# Substitutions in a nanobody against phospholipase A2 inhibitor A1

The target was the C-type lectin domain of phospholipase A2 inhibitor A1 from Bothrops neuwiedi.

Target sequence: LKGSFLIVHKARSFGSGSERMYVTNKEIKNFEALRQICEQADGHIPSPQLENQNKAFANVLERHGKEAYLVVGDSANFTNWAAGEPNKAAGACVKADTHGSWHSASCDDNLLVVCE

Starting nanobody, numbered sequentially along the chain: QVQLVESGGGLVQAGGSLRLSCAASGSIDNFLSMGWYRQAPGKERELVAAITSSGSIKYADSVKGRFTISRDNAKNTVYLQMNSLKPEDTAVYYCNFKRYEYGGWLIGIRSYWGKGTPVTVSS

Predicted starting complex, target first:
């Protein structure tokens, strides 16, 4: 990632044609702020589509002890929903916990900034 | 809905050139990337080239140095200039548009696809 985004920690998934990199600047922001930050850094909100990608994403979260937003892609066969998820009443956004399990979430929560 | 209109495909001799274009219309806000994928008979659809909202470009290794992607932001149109064409470039070329999608109950990323434009490179 480029621009004013200071990378504090990154994790890389490995695999032929499936490598993804997840980076944080340790900021804590809501969904719309996160979207703008990732775009300015020439990336996007995390969208893990494979188990190894989700594990790399989760490694960043575990390292910082914080949850982060992700978005689900429209063609992904991989998901990692926690029990009882997704839950429409919890919100329109998706977050991962420190173990990489996915939950519906409010888009107004302030979570760890992680970009892909 | 995003509607994509491709043009520029056809039959060309090896070593020749073609220029593909793809115009996007409709709900084109929240743009992430536009680009080209291709699919030859019996093969999986593969990325050829893409350009992101910030202007970053990615190419498949097989086309680097021969193909150039560009975008006209005012017309929401991407172009693929294909030079030094080889028979292995023969495929249906599909335009792809990715955006954040707010219309469902969960926010996500959605791909939109054109109908495809056939390219045949004869030896």
């Amino acid at each position: 990632l480029k621009g004013s985004f200071l990378i504090v920690h990154k994790a890389r998934s490995f695999g032929s044609g499936s490598e993804r990199m997840y980076v944080t600047n340790k900021e804590i922001k809501n969904f719309e702020a996160l979207r703008q930050i990732c775009e300015q850094a020439d990336g996007h909100i995390p969208s893990p589509q494979l188990e190894n990608q989700n594990k790399a994403f989760a490694n960043v979260l575990e390292r910082h002890g914080k949850e982060a937003y992700l978005v689900v892609g429209d063609s992904a066969n991989f998901t990692n929903w926690a029990a009882g998820e997704p839950n429409k009443a919890a919100g329109a956004c998706v977050k991962a916990d420190t173990h990489g399990s996915w939950h519906s979430a409010s888009c107004d929560d302030n979570l760890l900034v992680v970009c892909e | 809905q995003v509607q994509l209109v491709e043009s520029g495909g056809g039959l060309v001799q090896a070593g020749g050139s073609l220029r593909l274009s793809c115009a996007a219309s409709g709900s084109i806000d929240n743009f992430l990337s536009m680009g080209w994928y291709r699919q030859a008979p019996g093969k999986e659809r593969e990325l050829v080239a893409a350009i992101t909202s910030s202007g970053s470009i990615k190419y498949a290794d097989s086309v680097k140095g021969r193909f150039t992607i560009s975008r006209d932001n005012a017309k929401n149109t991407v172009y693929l200039q294909m030079n030094s064409l080889k028979p292995e470039d023969t495929a249906v070329y599909y335009c792809n548009f990715k955006r954040y999608e707010y219309g469902g109950w969960l926010i996500g990323i959605r791909s939109y696809w054109g109908k495809g434009t056939p390219v045949t490179v004869s030896s």

All structures were computed, and each substitution's effect was inferred from the predicted interface rather than measured.

## p.Asn30Ile

The modelled interface deteriorated with p.Asn30Ile in CDR1. Asn30 had only grazed the target's Arg35, and the mutant could not be placed reliably. A hydrophobic side chain may have suited this charged neighbor poorly, but so faint a contact explained little.

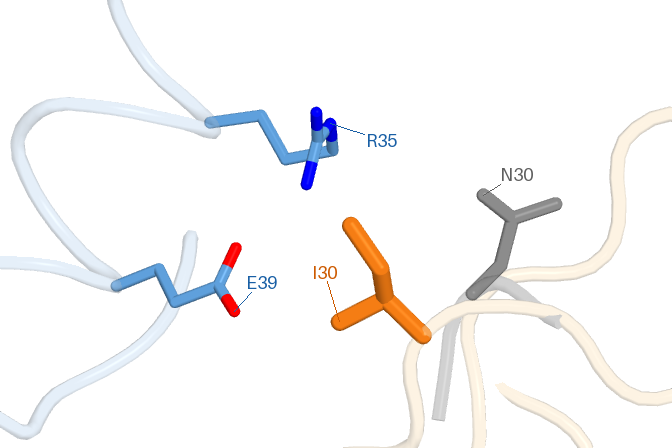
Position 30 in p.Asn30Ile beside target Arg35 and Glu39, with the old side chain gray, the new one orange and target residues blue. Only one of the repeated predictions is pictured each time, with dashes for its possible hydrogen bonds; the discussion ignores those that don't recur across predictions.

## p.Tyr102Phe and p.Ser111Lys

Together, p.Tyr102Phe and p.Ser111Lys in CDR3 were predicted to be harmful. Tyr102 had hydrogen-bonded to target Glu32 and Arg35, and Ser111 had rested against target Asp74. Phenylalanine lacks the hydroxyl for those bonds, and lysine is much longer than serine. Either might have mattered, and no trustworthy pose remained to distinguish them.

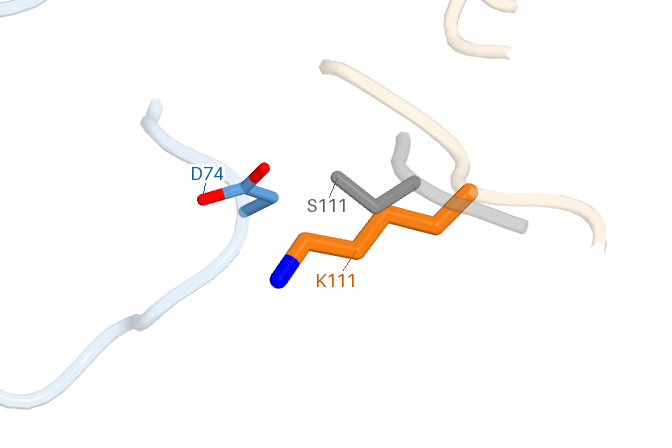
The p.Ser111Lys substitution beside target Asp74.

## p.Ser56Glu

Predicted affinity fell with p.Ser56Glu in CDR2. Serine had hydrogen-bonded to target Asp42, whereas glutamate found no lasting contact. A longer, negatively charged side chain was probably a poor neighbor for that aspartate.

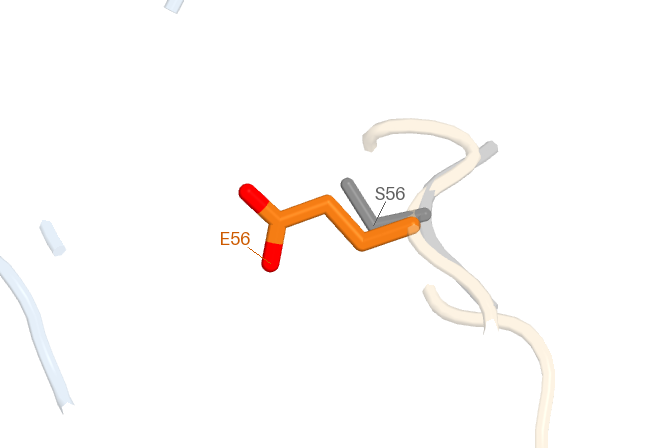
The p.Ser56Glu substitution, with the old binder laid onto the new pose and no target residue near enough to draw.

## p.Ser54Arg and p.Ser111Thr

Combining p.Ser54Arg in CDR2 with p.Ser111Thr in CDR3 improved the modelled interface. Arg54 gave up serine's hydrogen bond to target Asp42 but lay against both Asp42 and Gln40. Where Ser111 had simply touched target Asp74, threonine hydrogen-bonded to it, including through its own backbone.

The binder also gained a hydrogen bond from Thr52 to Asp42 and a salt bridge from Arg110 to Asp74. Better pairing with both aspartates plausibly helped, though neither substitution could be credited alone. This mutant became the parent sequence.

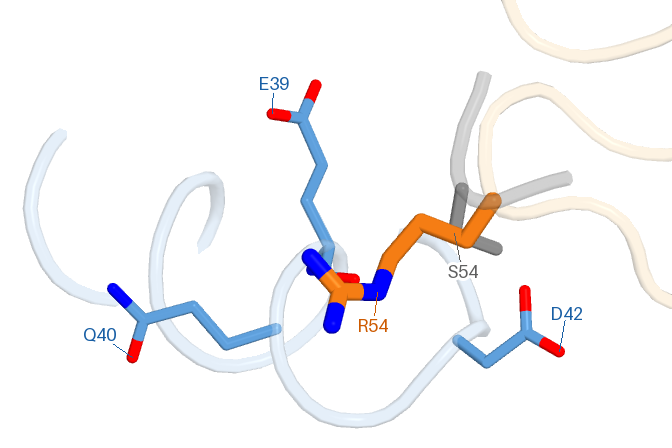
The p.Ser54Arg substitution beside target Glu39, Gln40 and Asp42.

## p.Ser56Lys and p.Ile107Tyr

The pair p.Ser56Lys in CDR2 and p.Ile107Tyr in CDR3 was expected to hurt. Lys56 only brushed target Asp42, and the hydrogen bonds to it from binder Ser56 and Thr52 disappeared, although Arg54 gained a salt bridge there. Tyr107 kept isoleucine's contact with target Phe31 and its backbone bond to Ala92, but neighboring Leu106 lost target Val94. Added bulk at either site may have been responsible.

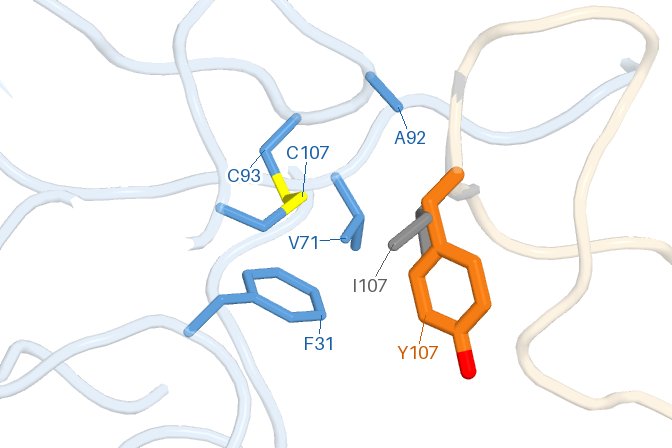
The p.Ile107Tyr substitution among target Phe31, Val71 and Ala92.

## p.Tyr100Asn and p.Ile109Thr

Predicted affinity dropped sharply with p.Tyr100Asn and p.Ile109Thr in CDR3. Tyr100 had nestled against target Arg35, Ile45 and Val71 while hydrogen-bonding to the Ile45 backbone. Ile109 had also covered Val71 and made backbone bonds with target Val72 and Asp74. The smaller, more polar replacements probably stripped this patch of hydrophobic cover, and the model found no dependable pose.

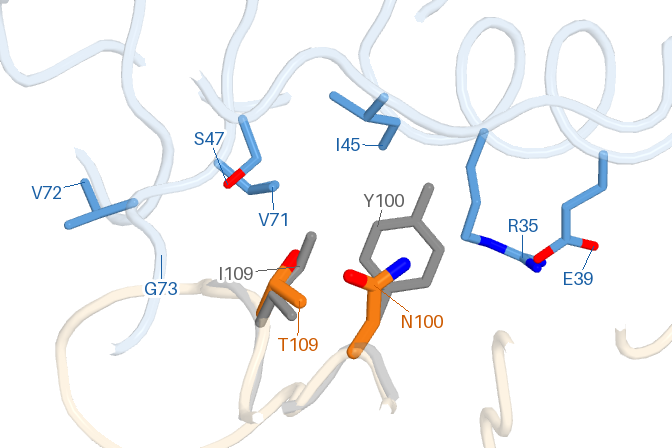
The p.Tyr100Asn and p.Ile109Thr substitutions near target Arg35, Ile45, Val71 and Val72.

## p.Tyr100Ser

On its own, p.Tyr100Ser was predicted to be very harmful, and the mutant's placement became uncertain. Serine retained a hydroxyl but had no ring to fill the space among target Arg35, Ile45 and Val71 or to carry that hydroxyl out to the Ile45 backbone. Tyr100 therefore appeared to be an anchor.

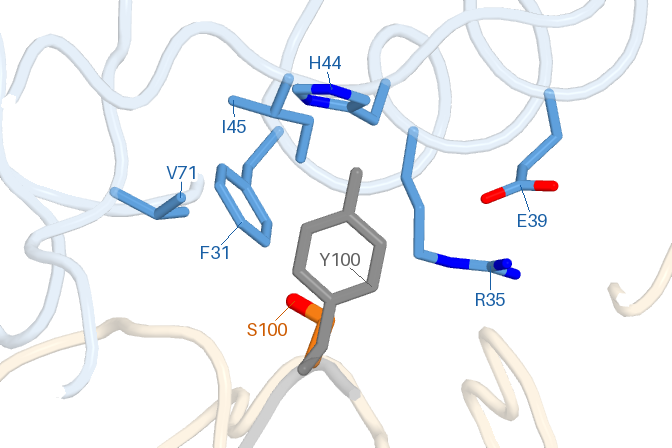
The p.Tyr100Ser substitution near target Arg35, Ile45 and Val71.

## p.Leu32Gly and p.Tyr100Trp

The modelled interface deteriorated severely with p.Leu32Gly in CDR1 and p.Tyr100Trp in CDR3, leaving no credible pose. Leu32 had made only glancing contact with target His44, though glycine could have loosened its loop. Tryptophan is aromatic but bulkier than tyrosine and lacks its hydroxyl. All the replacements at position 100 were consistent with a need for tyrosine's particular shape and hydrogen bond.

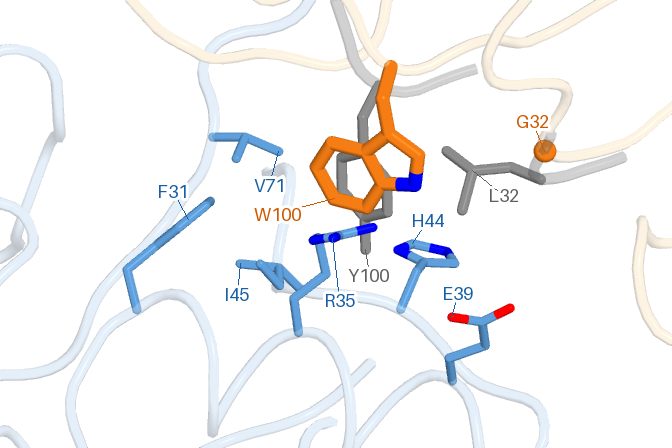
The p.Leu32Gly and p.Tyr100Trp substitutions near target Arg35, His44, Ile45 and Val71.

## p.Arg54Thr and p.Ile107Tyr

Pairing p.Arg54Thr with p.Ile107Tyr lowered predicted affinity. Thr54 left target Gln40, touched Glu39 and hydrogen-bonded to Asp42, while binder Ser53 gained a bond to Glu39. Tyr107 again preserved the contacts with target Phe31 and Ala92, so the contacts offered no clear explanation. Both Tyr107 mutants had fared worse, but each carried another substitution.

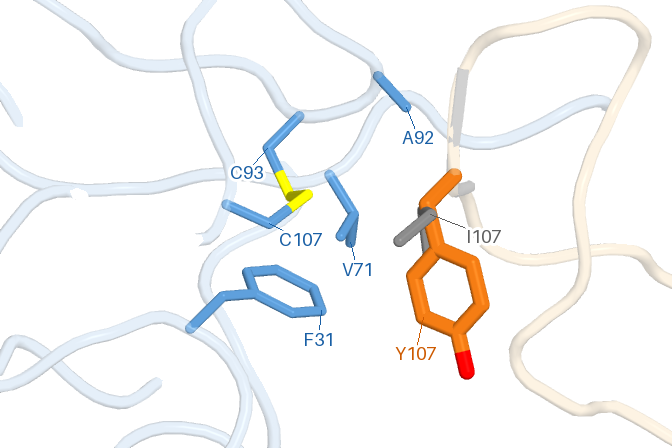
The p.Ile107Tyr substitution near target Phe31, Ala92 and Cys93.

## p.Arg110Pro

In CDR3, p.Arg110Pro was expected to hurt. Arginine's salt bridge with target Asp74 vanished, and proline scarcely reached that residue. Binder Ile109 also lost its backbone bond to Asp74, and binder Lys98 came near the like-charged target Arg20. Proline restricts the backbone, so a change in loop shape may have mattered beyond the lost charge.

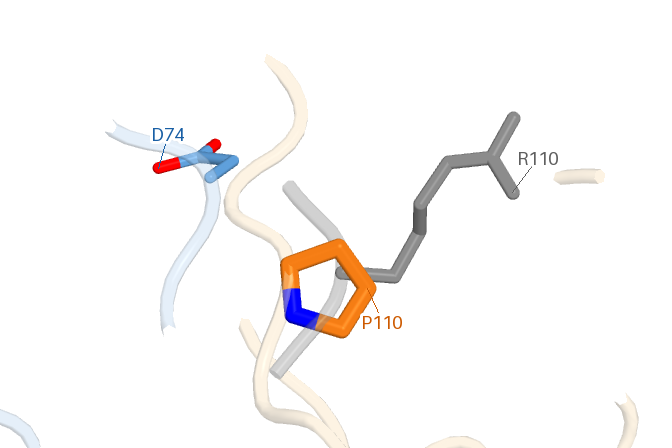
The p.Arg110Pro substitution beside target Asp74.

## p.Gly103Ile

Predicted affinity rose with p.Gly103Ile in CDR3. Glycine had made no consistent contact, whereas isoleucine lay along target Val72, Gly73 and Asp74. Binder Ile107 also gained packing against target Ala92, and Ile109 against His44. The hydrophobic side chain probably filled unused space and may have steadied the loop. This mutant became the parent sequence.

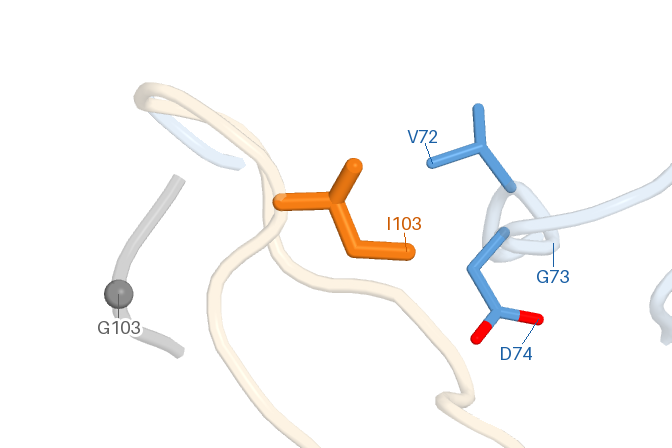
The p.Gly103Ile substitution beside target Val72, Gly73 and Asp74, with the old binder laid onto the new pose.

## p.Ile103Leu

The isomer swap p.Ile103Leu was predicted to be harmless, without being helpful. Leucine kept the contact with target Asp74 but lost Val72 and Gly73, and the recent gains at binder Ile107 and Ile109 disappeared. Having an aliphatic side chain here seemed to matter more than its exact contacts. The parent sequence kept isoleucine.

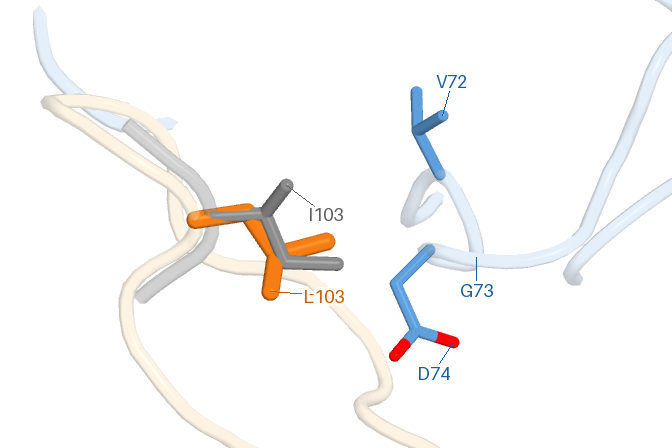
The p.Ile103Leu substitution beside target Val72, Gly73 and Asp74.

## p.Leu32Ile and p.Ile109Leu

The modelled interface improved with p.Leu32Ile in CDR1 and p.Ile109Leu in CDR3. Ile32 settled against target His44, which leucine had only skimmed. Leu109 kept target His44 and Val71 and added Ser47, retaining the backbone bond to Val72 but losing that to Asp74.

In CDR2, Ser53 gained a hydrogen bond to target Glu39, and Arg54 formed a salt bridge with Asp42 and a bond to the Gln40 backbone. Shifting the side-chain branch points may have seated the binder more snugly, though the separate contributions were unknown. Both substitutions entered the parent sequence.

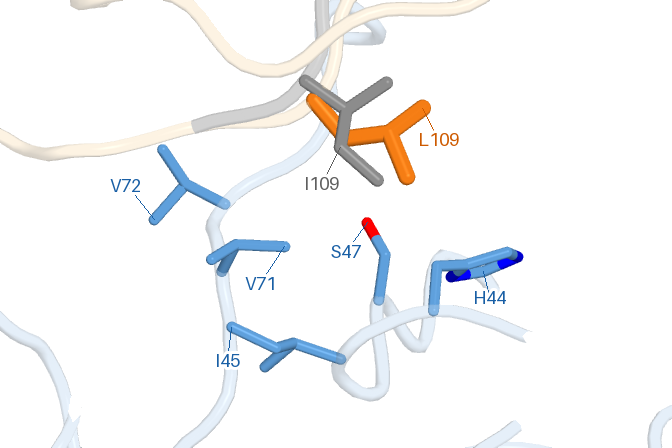
The p.Ile109Leu substitution among target His44, Ser47, Val71 and Val72.

## p.Ile57Thr and p.Tyr102Asp

Predicted affinity held roughly steady with p.Ile57Thr in CDR2 and p.Tyr102Asp in CDR3. Position 57 made no persistent contact either way. Tyr102 by now only grazed target Ala92, so aspartate probably had little to lose. Binder Ser53 and Ser56 lost their hydrogen bonds without evident cost, and the parent sequence was retained.

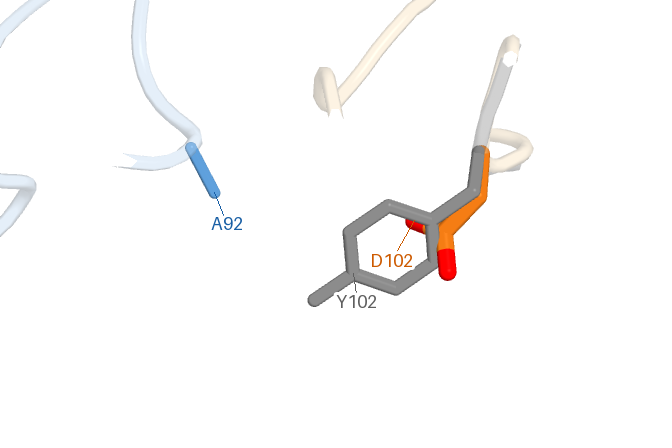
The p.Tyr102Asp substitution near target Ala92.

## p.Trp105Gly and p.Arg110Leu

Introducing p.Trp105Gly and p.Arg110Leu into CDR3 was predicted to be harmful. Trp105 had rested on target Pro86 and Lys88, whereas glycine only brushed Ala92. Leu110 touched target Asp74, as arginine had. Binder Gly104 and Leu106 picked up Lys88, but Ile103 lost Asp74, Leu106 lost Val72 and Ile107 lost its packing on Ala92. The rearranged loop apparently compensated only in part.

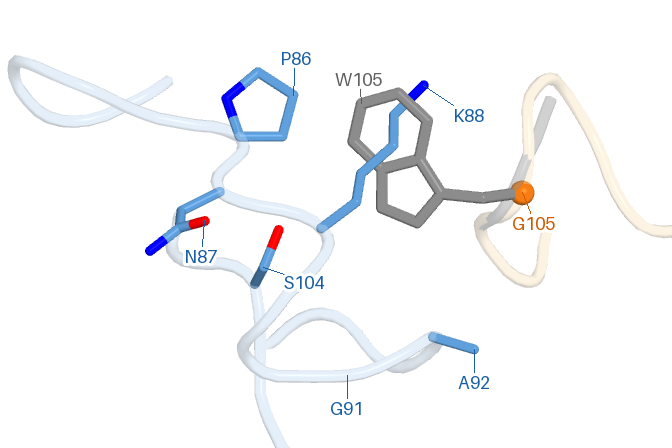
The p.Trp105Gly substitution near target Pro86, Lys88 and Ala92.

## p.Ile28Thr and p.Trp105Gly

With p.Ile28Thr in CDR1 as its partner, p.Trp105Gly left the modelled interface about as good as before, and neither was adopted. Position 28 had no regular target contact with either side chain. Tryptophan's packing was again lost, while binder Gly104 and Leu106 engaged target Lys88 and Ile107 gained a backbone bond with Val72. This time Ile103 kept Asp74 and Leu106 kept Val72, which may explain the tolerance.

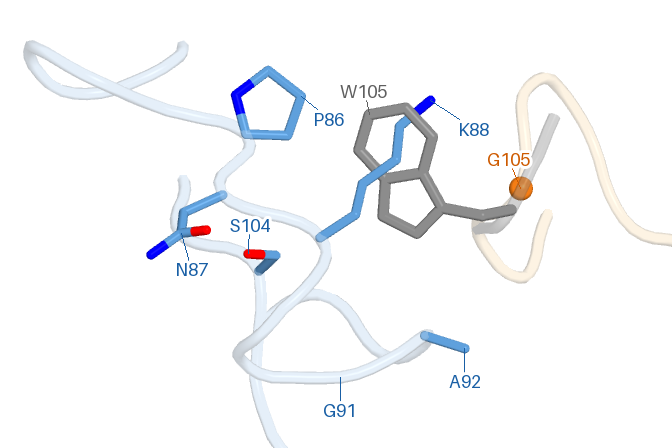
The p.Trp105Gly substitution beside target Pro86, Asn87, Lys88 and Ala92.

## p.Glu101Gly and p.Arg110Leu

The CDR3 pair p.Glu101Gly and p.Arg110Leu was expected neither to help nor to hurt, and the parent sequence stood. Position 101 stayed clear of the target, and Leu110 maintained contact with target Asp74. Binder Trp105 gained contacts with target Asn87 and Gly91, perhaps offsetting the hydrogen bonds lost by Ser53 and Ser56. Gly105 and Leu110 had thus each been tolerated in another pairing, though not together.

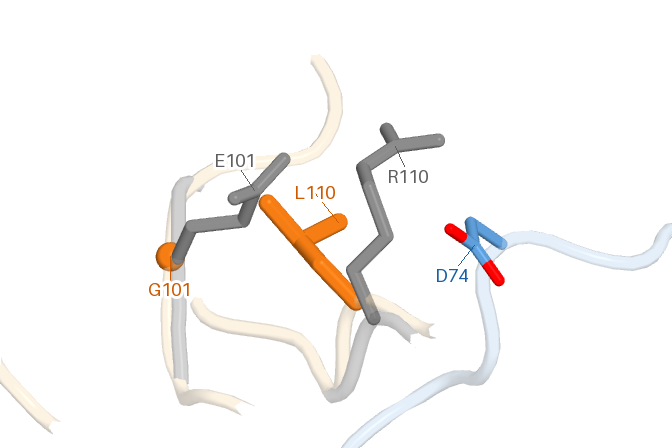
The p.Glu101Gly and p.Arg110Leu substitutions, with target Asp74.

## The resulting nanobody

The best design carried p.Leu32Ile, p.Ser54Arg, p.Gly103Ile, p.Ile109Leu and p.Ser111Thr. Its confidently modelled interface was far better than that of the starting nanobody.

Final sequence: QVQLVESGGGLVQAGGSLRLSCAASGSIDNFISMGWYRQAPGKERELVAAITSRGSIKYADSVKGRFTISRDNAKNTVYLQMNSLKPEDTAVYYCNFKRYEYIGWLIGLRTYWGKGTPVTVSS

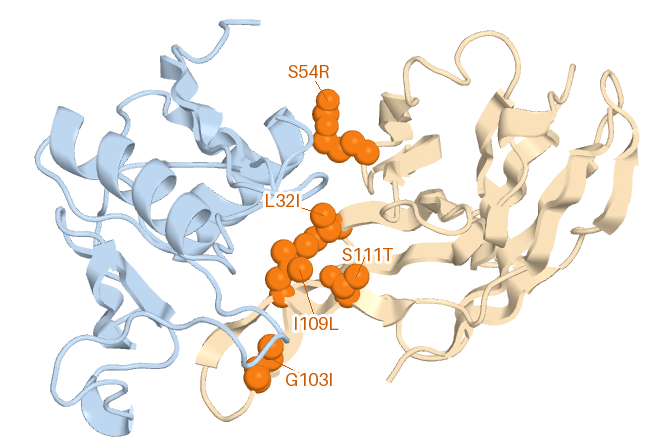
The final complex, with the target pale blue, the binder pale orange and side chains that differ from the start as orange spheres.

## What the target wants from a binder

The predictions favored tyrosine at binder position 100, against target Arg35, Ile45 and Val71, with aliphatic side chains nearby. Ile32 and Leu109 met target His44, Ile or Leu at 103 lay against Asp74, and Leu106 and Ile107 covered the surface around Phe31, Trp81, Ala92 and Val94. Backbone hydrogen bonds from positions 107, 109 and 111 tied CDR3 to the target.

At the target's acidic patch around Glu39 and Asp42, the models favored Arg54 flanked by small hydroxyl-bearing residues at 52, 53 and 56. Binder positions 28, 57, 101 and, in the matured interface, 102 appeared permissive.

The predictions argued most strongly against replacing Tyr100. They also disfavored Ile30, Glu56, Pro110 and losing Trp105 and Arg110 together. Lys56, Tyr107 and Lys111 were suspect too, but had only been tested alongside other substitutions.